Substitutions in a minibinder against bacterial ribosomal protein bS6

The target is the bacterial small ribosomal subunit protein bS6.

Target sequence: MNIYEMMFILDPELGKEEQEKLLSRLDMIVKRGEGETFRLDDLGNRQLAYKINKKARGHYFLGYIEGPGAMLSEIEHFLRIDENVLRFILVKQDEKATREDFLKAKAEEKPAAEAAVVEEKPAEAEASVEKTEEEAAE

Starting binder sequence: QRERLRRELREVERELRANLRDPRPARRLIARLREVGREMGDDGEARGEFRYRVSRLVRAILMSPEPVDEEAAEALIEVFERAQ

Modelled complex:
Amino acid sequence: MNIYEMMFILDPELGKEEQEKLLSRLDMIVKRGEGETFRLDDLGNRQLAYKINKKARGHYFLGYIEGPGAMLSEIEHFLRIDENVLRFILVKQDEKATREDFLKAKAEEKPAAEAAVVEEKPAEAEASVEKTEEEAAE
Amino acid sequence: QRERLRRELREVERELRANLRDPRPARRLIARLREVGREMGDDGEARGEFRYRVSRLVRAILMSPEPVDEEAAEALIEVFERAQ
């Protein structure tokens, strides 16, 4: 079982519904390979470092999956064939890395659902904006 | 000879990271990277290290906050795809 960082860039004009279908299909492929997508960050629409398919922008996603190395071939095939995927990369993480090392950012979502303190400001919207200061994942 | 190639791979990676936004150095370094990949051949361990380091370079290009040369970026991605 290995941990992989999966980054992919989608066509920025892809509709929300089609985006959700693509992400759901990707998740099913990961599970079919006996893996699990345990984190997926929507990094938003960003300017591309160079034009891809005549597009200057892309919708970036950064995900983390855990599973056997054999799962990668179908994942890579799907991402390579789907015309809405501008680019993708899968990077095997250090053998010493654990899910805990990558789940810190998602912890912000869980506590908000269990906070039952009266007279408190709702902050659940800000928790979903999530961290941008940990790009040092490499 | 194998150790020399591994040192050269690390050096090319370092220099390329420092020059991602400079078209001429980037293109030359990617051409050098391609040559290193060929000289390393299909040895499983050497290919794995090459693939890993190239994948990190591709990520650096895709996440670059500033424009990079399209020809260099496409060349690097082609190197990555061949190494898979």

All structures and binding outcomes here are computed predictions, and none comes from an assay.

Round 1. What do R17I, R51P and L62A do to the starting binder? Its Arg17 and Arg51 make no lasting contact with the target. Its Leu62, in helix 3, rests on the target's Met7, Ile9 and Arg87 and forms a backbone hydrogen bond with Tyr60.

Prediction: The variant is far less likely to bind, by the model, so the starting design remains the current lead. No reliable placement on the target emerges. Alanine probably leaves a gap where leucine sat, though proline could also disrupt helix 3.

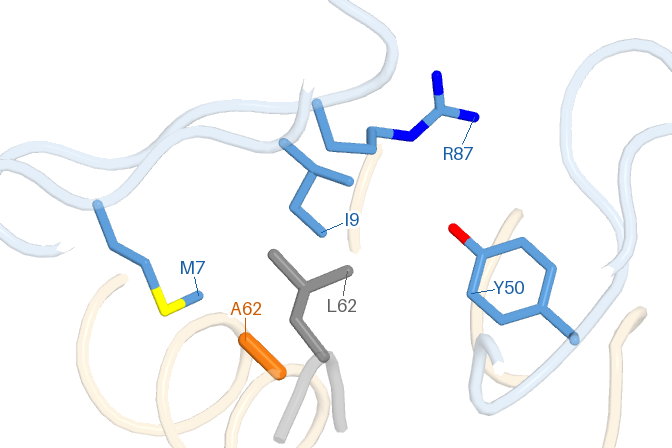
L62A, overlaid on the earlier design's pose, near the target's Met7, Ile9 and Arg87, with old side chains gray, new ones orange and target residues blue. Here and below, any dashes link polar atoms that lie close in one sampled model; some don't hold up in repeat predictions, and the text doesn't count them.

Round 2. How does the binder fare with I61A, L62F and I77V? Its Ile61 lies against the target's Tyr50, Leu62 against Met7, Ile9 and Arg87, and Ile77, in helix 4, against Arg87.

Prediction: By the model, binding is far less likely, and the lead stands. The binder docks differently, with Ala61 and Val77 out of contact. Phe62 additionally reaches the target's Phe8, Phe88 and Ile89 but loses the Tyr60 hydrogen bond, so a wider reach need not mean a better fit.

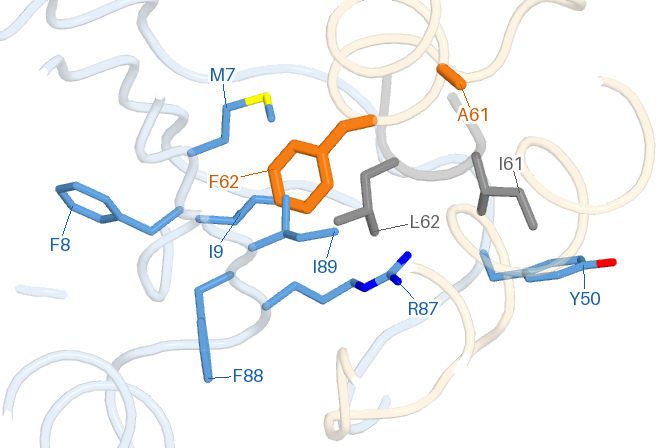
L62F and I61A with the target's Met7, Ile9, Tyr50, Arg87 and Ile89.

Round 3. What follows from E70W alone? The binder's Glu70, in helix 4, leans on the target's Tyr50.

Prediction: This variant is less likely to bind, by the model, and is set aside. Trp70 still meets Tyr50, so the contacts do not explain the decline. A flexible, charged side chain may suit this spot better than a bulky ring.

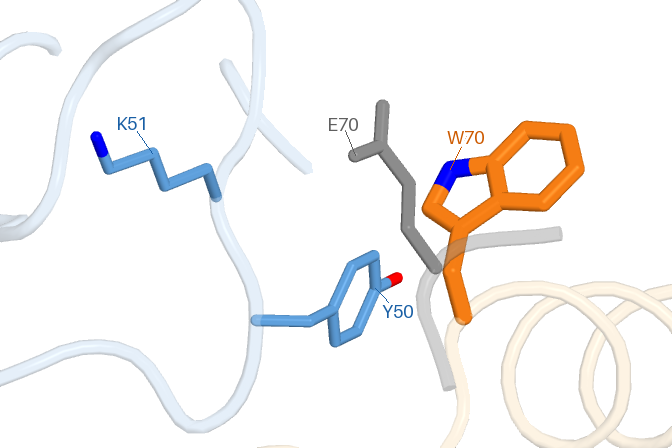
E70W beside the target's Tyr50 and Lys51.

Round 4. What about I61V, which removes one carbon from a binder side chain touching the target's Tyr50?

Prediction: The model finds binding about as likely as before, and the lead keeps isoleucine. Val61 still reaches Tyr50, which suggests that either branched hydrophobic residue is enough.

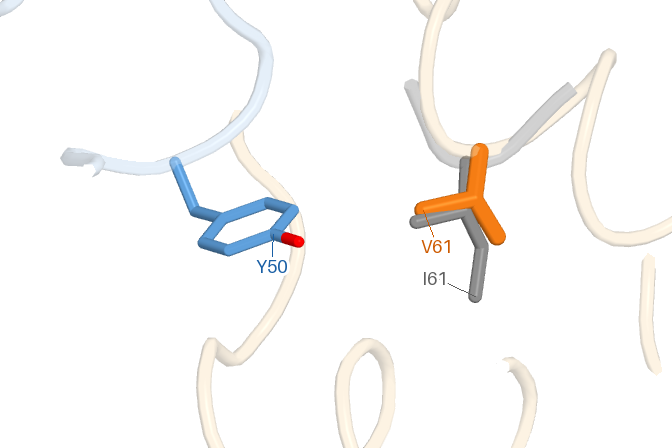
I61V near the target's Tyr50, with the old binder overlaid on the new pose.

Round 5. What is the effect of R56Q? The binder's Arg56 sits in helix 3 without a persistent target contact.

Prediction: The variant is more likely to bind, by the model, and becomes the current lead. Gln56 only grazes the target's Val91, which hardly accounts for the gain. A shorter, neutral side chain may be easier to accommodate beside the interface.

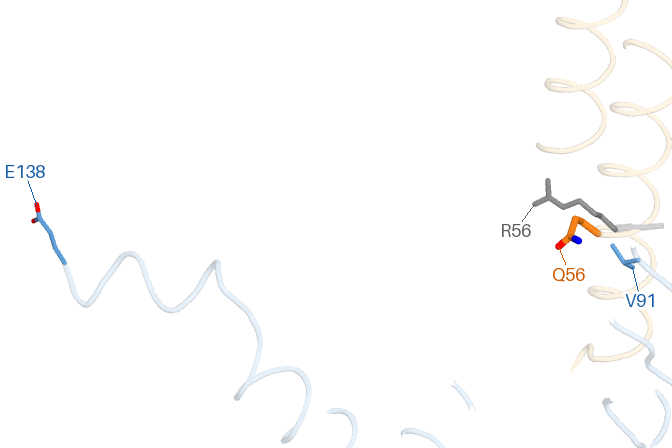
R56Q with the target's Val91 and Glu138.

Round 6. How do P25R, R59K, E70K and I77M act together? The binder's Pro25, in helix 2, is out of contact. Its Arg59 forms a salt bridge with the target's Glu5, Glu70 rests on Tyr50, and Ile77 now only brushes Tyr50 and Arg87.

Prediction: Binding is more likely, by the model, and all four substitutions enter the lead. In an adjusted pose, Lys59 keeps the salt bridge and also lies against the target's Met7 and Ile89. Met77 settles on Arg87, Lys70 stays on Tyr50, and Arg25 makes no contact. Lysine's hydrocarbon stem and methionine's reach plausibly improve the fit, but no substitution can be credited individually.

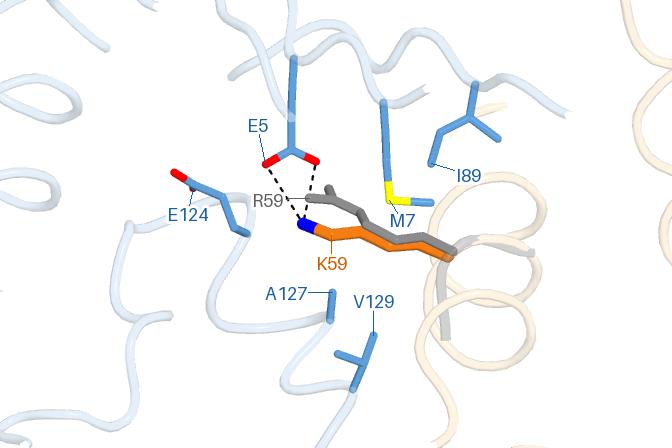
R59K with the target's Glu5, Met7 and Ile89, the old binder overlaid on the new pose.

Round 7. What happens with R21Y, L62I and A73K? The binder's Arg21 is a loop residue with no target partner. Its Leu62 now touches the target's Tyr50 as well as Met7, Ile9 and Arg87, and Ala73 also sits against Tyr50.

Prediction: The model makes this variant far less likely to bind, and the lead is unchanged. The complex has no dependable arrangement. Isoleucine branches closer to the backbone than leucine and may fit poorly, or Lys73 may crowd the target's Tyr50.

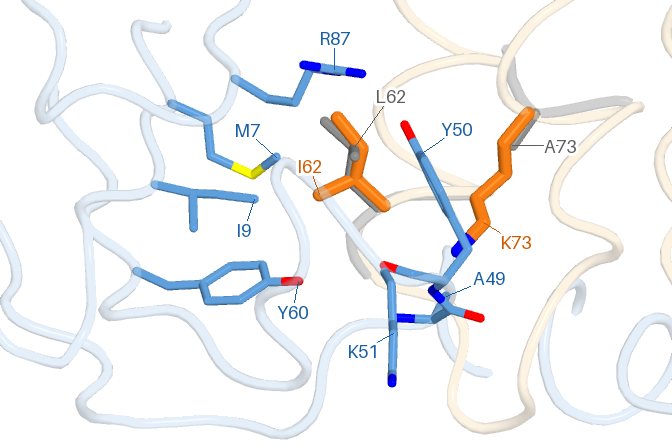
L62I and A73K, overlaid on the earlier design's pose, near the target's Met7, Ile9, Tyr50 and Arg87.

Round 8. Where do R17K, D22L, L62Y and Q84M take the design? The binder's Arg17 and Asp22 lack target contacts, Leu62 holds the same cluster and its Tyr60 hydrogen bond, and Gln84 skims the target's Glu76 and Arg80.

Prediction: The result is far less likely to bind, by the model, and is dropped. Tyr62 retains the target's Met7, Ile9, Arg87 and the hydrogen bond, but loses Tyr50. The binder moves, its Lys59 leaves the target's Ile89, and the other three new residues are out of contact. The larger ring may be displacing helix 3.

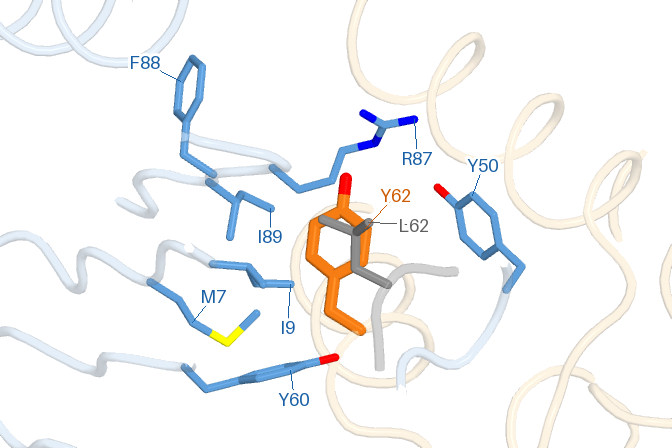
L62Y among the target's Met7, Ile9, Tyr50, Tyr60 and Arg87.

Round 9. What comes of S55L, K59R, L62F and E66D? The binder's Ser55 touches the target's Val91, Lys59 engages Glu5, Met7 and Ile89, Leu62 fills its usual site, and the loop residue Glu66 brushes Ala49.

Prediction: Binding becomes far less likely, by the model, so the lead stays. No trustworthy pose is found. Arg59 was tolerated in the starting design, which points suspicion toward the added bulk at binder positions 55 and 62.

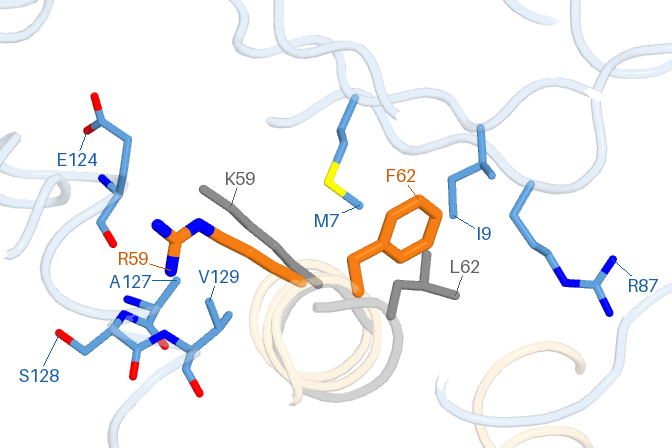
L62F and K59R, overlaid on the earlier design's pose, near the target's Met7, Ile9 and Arg87.

Round 10. How does the lead respond to I61P, M77L, F80S and Q84F? Its Ile61 contacts the target's Tyr50, Met77 contacts Arg87, Phe80 covers Ile89, and Gln84 lightly meets Glu76 and Arg80.

Prediction: By the model, this combination is far less likely to bind, and it is discarded. The binder cannot be placed with confidence. Proline may distort helix 3, while serine removes a large hydrophobic surface from beside the target's Ile89. Either could contribute.

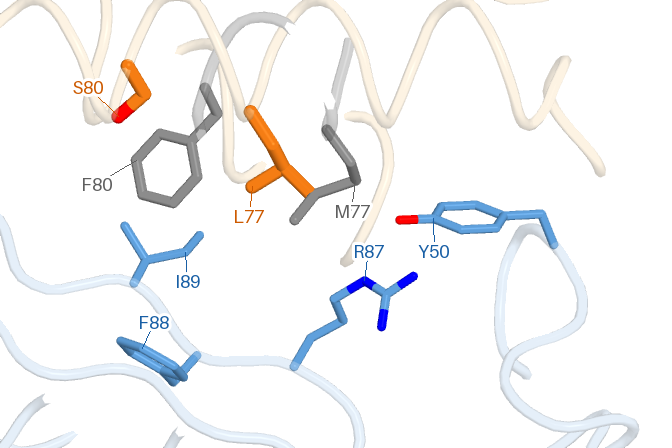
M77L and F80S with the target's Tyr50, Arg87, Phe88 and Ile89.

Round 11. What does L20F do? The binder's Leu20 lies in a loop and has no stable contact with the target.

Prediction: The variant is about equally likely to bind, by the model, and is not carried forward. Phe20 also stays out of contact. As the pose adjusts, the target's Tyr50 loses the binder's Ile61 and gains its Val68, perhaps an even exchange.

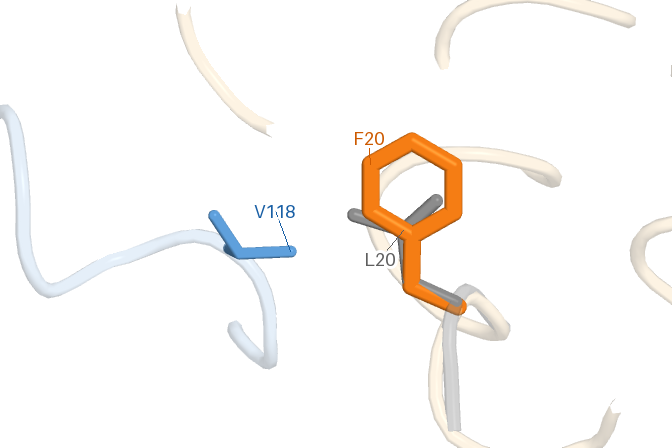
L20F with the target's Val118, the old binder overlaid on the new pose.

Round 12. What results from S64N, E74I and F80K? The binder's Ser64 grazes the target's Ala49. Its Glu74 touches Tyr50 and forms a salt bridge with Arg87, and Phe80 lies over Ile89.

Prediction: The model rates binding far less likely, and the lead holds. Asn64 and Ile74 are out of contact, though Lys80 still meets the target's Ile89. The binder shifts, and its Ile61, Leu62 and Val68 lose their packing with the target's Tyr50, Ile9 and Ala49, respectively. Losing the salt bridge is a plausible cause, although it is not tested separately.

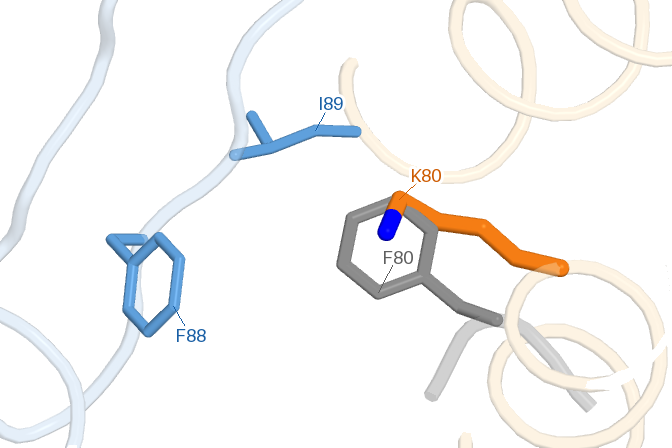
F80K beside the target's Phe88 and Ile89.

Round 13. How do R21H, A46L, I61V and A72V compare with the lead? Of the binder residues replaced, only Ile61 contacts the target, at Tyr50.

Prediction: Binding is about as likely as before, by the model, and none of them is kept. The pose moves, but Val61 holds on to Tyr50 and the other three remain out of contact. This agrees with the tolerance for valine in round 4.

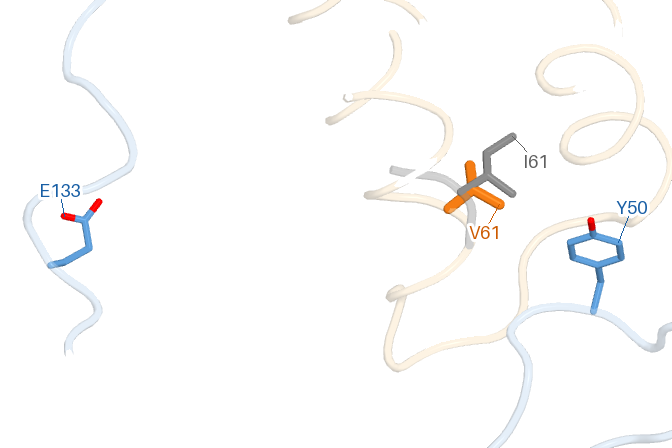
I61V with the target's Tyr50 and Glu133.

Round 14. What do G48D, S55A and V68I bring? In helix 3, the binder's Gly48 has no target partner and Ser55 touches the target's Val91. Its loop residue Val68 rests on the target's Ala49, and their backbones share a hydrogen bond.

Prediction: This design is more likely to bind, by the model, and takes over as the current lead. The pose shifts, yet Ala55 and Ile68 keep the same partners and Asp48 has none, so the contacts offer no clear explanation. Replacing glycine and serine may steady helix 3, and alanine may better match the nonpolar Val91.

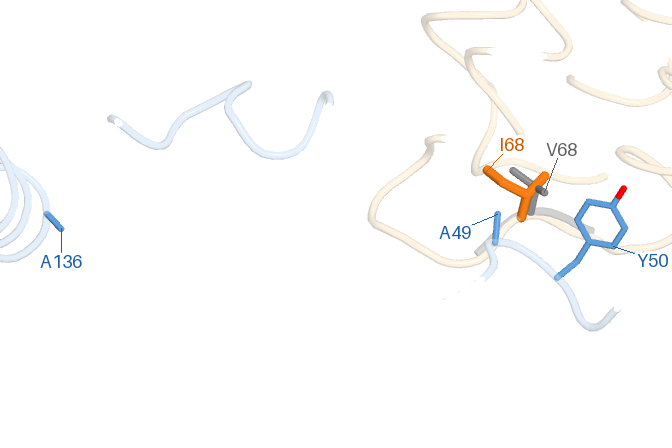
V68I with the target's Ala49, Tyr50 and Ala136.

Round 15. What is the effect of D22N, which neutralizes a binder loop residue that has no regular target contact?

Prediction: By the model, the likelihood of binding is essentially unchanged, and Asp22 stays. Asn22 also makes no contact, so this charge seems to matter little. The binder's Lys59 slips off the target's Met7 without evident cost.

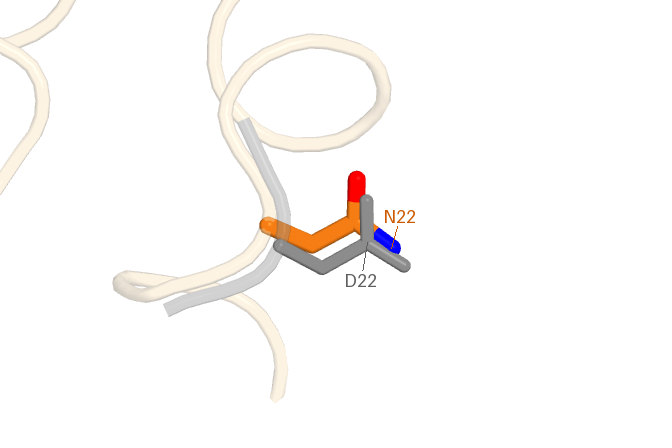
D22N, with no target residue close enough to be drawn.

Round 16. What does L62A do by itself? The binder's Leu62 touches the target's Met7, Ile9, Tyr50 and Arg87, with its backbone hydrogen-bonded to Tyr60.

Prediction: The variant is far less likely to bind, by the model, and leucine is retained. No credible pose remains, and here one substitution is responsible. Alanine probably cannot fill the largely hydrophobic site. The declines in variants carrying isoleucine, phenylalanine or tyrosine suggest that shape matters too, though those carry other substitutions.

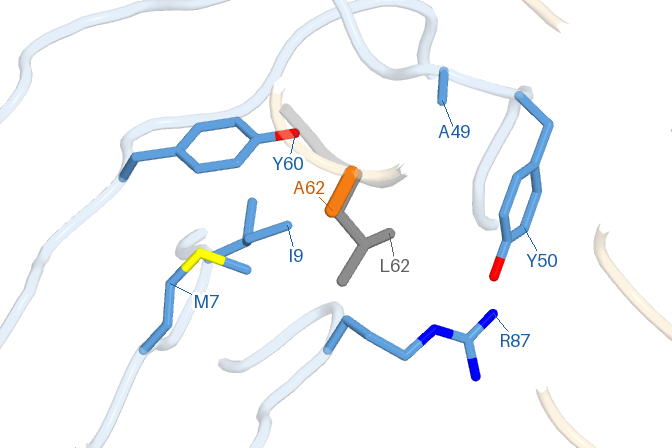
L62A with the target's Met7, Ile9, Tyr50, Tyr60 and Arg87.

Round 17. What follows from Q56K, K59M, I68P and K70E? The binder's Gln56 brushes the target's Glu5 and Val91, and Lys59 pairs with Glu5 while touching Met7 and Ile89. Its Ile68 rests on and hydrogen-bonds to the target's Ala49, and Lys70 lies against Tyr50.

Prediction: Binding is far less likely, by the model, and the lead is kept. Lys56 takes over the Glu5 salt bridge and contacts the target's Val91 and Gln93, while Met59 meets Glu5, Met7, Ile89 and Val91. However, Pro68, which has no backbone amide hydrogen, loses the Ala49 hydrogen bond, and Glu70 only skims Ala49 and Tyr50. In the shifted pose, the binder's Ile61 and Ala73 leave Tyr50 and its Leu62 leaves Ile9. These losses apparently outweigh the new contacts.

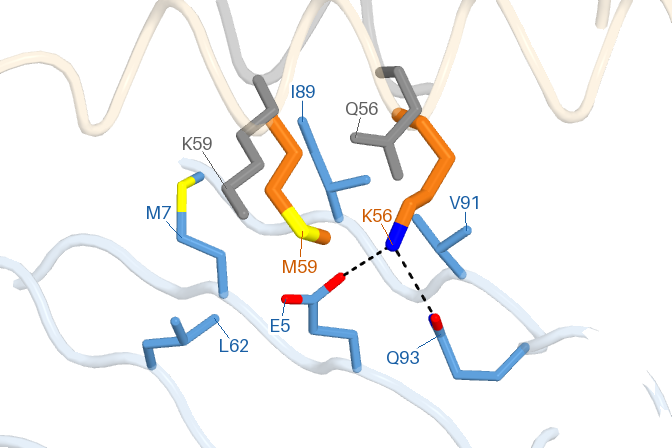
K59M and Q56K with the target's Glu5, Met7, Ile89, Val91 and Gln93.

Round 18. What happens with Q56P, M63Y, P65M and Q84H? The binder's Gln56 lightly touches the target's Glu5 and Val91, Met63 spans Met7, Arg46 and Tyr60, Pro65 has no partner, and Gln84 grazes Leu90.

Prediction: The model judges the variant far less likely to bind, so it is not adopted. Tyr63 keeps the target's Met7 and gains a backbone hydrogen bond to Arg46, but no longer nestles against Arg46 or Tyr60. Pro56 and Met65 are out of contact, and His84 brushes the target's Glu76. The binder moves, and its Tyr52, Lys59 and Leu62 lose the target's Val91, Met7 and Tyr50, respectively. Proline within helix 3 and a rigid ring at position 63 are both possible causes.

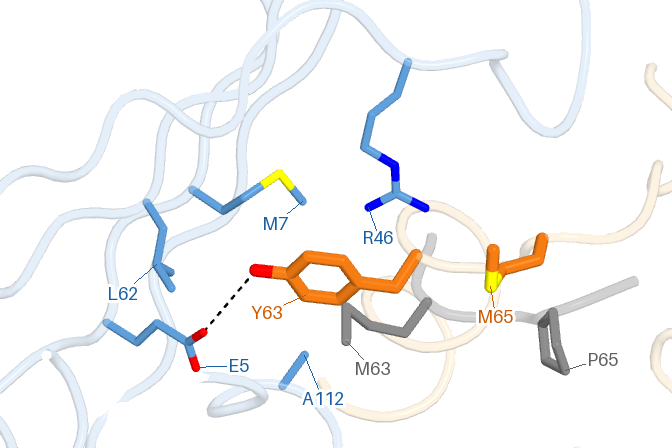
M63Y and P65M near the target's Glu5, Met7 and Arg46, with the old binder overlaid on the new pose.

The best design is the lead from round 14, carrying P25R, G48D, S55A, R56Q, R59K, V68I, E70K and I77M. By the model, it is far more likely to bind than the starting design, and its interface is predicted with confidence.

Final binder sequence: QRERLRRELREVERELRANLRDPRRARRLIARLREVGREMGDDGEARDEFRYRVAQLVKAILMSPEPIDKEAAEALMEVFERAQ

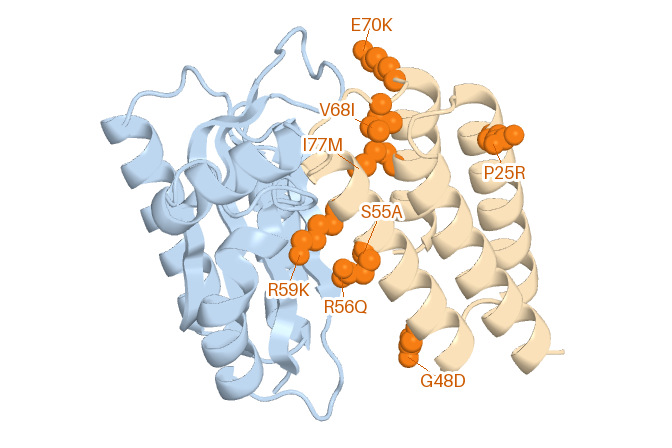
The final complex, with the target pale blue, the binder pale orange and side chains that differ from the start as orange spheres.

The predictions favor a binder whose helices 3 and 4 cover the target's strands around Met7, Ile9, Ile89 and Val91. The clearest requirement is leucine at binder position 62. Around it, the binder's flexible Met63 covers the target's Met7, Arg46 and Tyr60, its hydrophobic Val58 and Phe80 cover Ile89, and its Tyr52 and small Ala55 meet Val91. Neutral glutamine is preferred to arginine at binder position 56.

The favored design also pairs opposite charges, with the binder's Lys59 at the target's Glu5, and its Glu74 at the target's Arg87, where Met77 adds packing. At the target's loop, Ala49 takes a backbone hydrogen bond from the binder's Ile68. The target's Tyr50 accepts isoleucine or valine at binder position 61, alongside Lys70 and the small Ala73.

The predictions most directly disfavor alanine at binder position 62 and tryptophan at 70. Combined substitutions also argue, less conclusively, against other replacements for Leu62, proline in helix 3 or at position 68, and the removal of Glu74 or Phe80.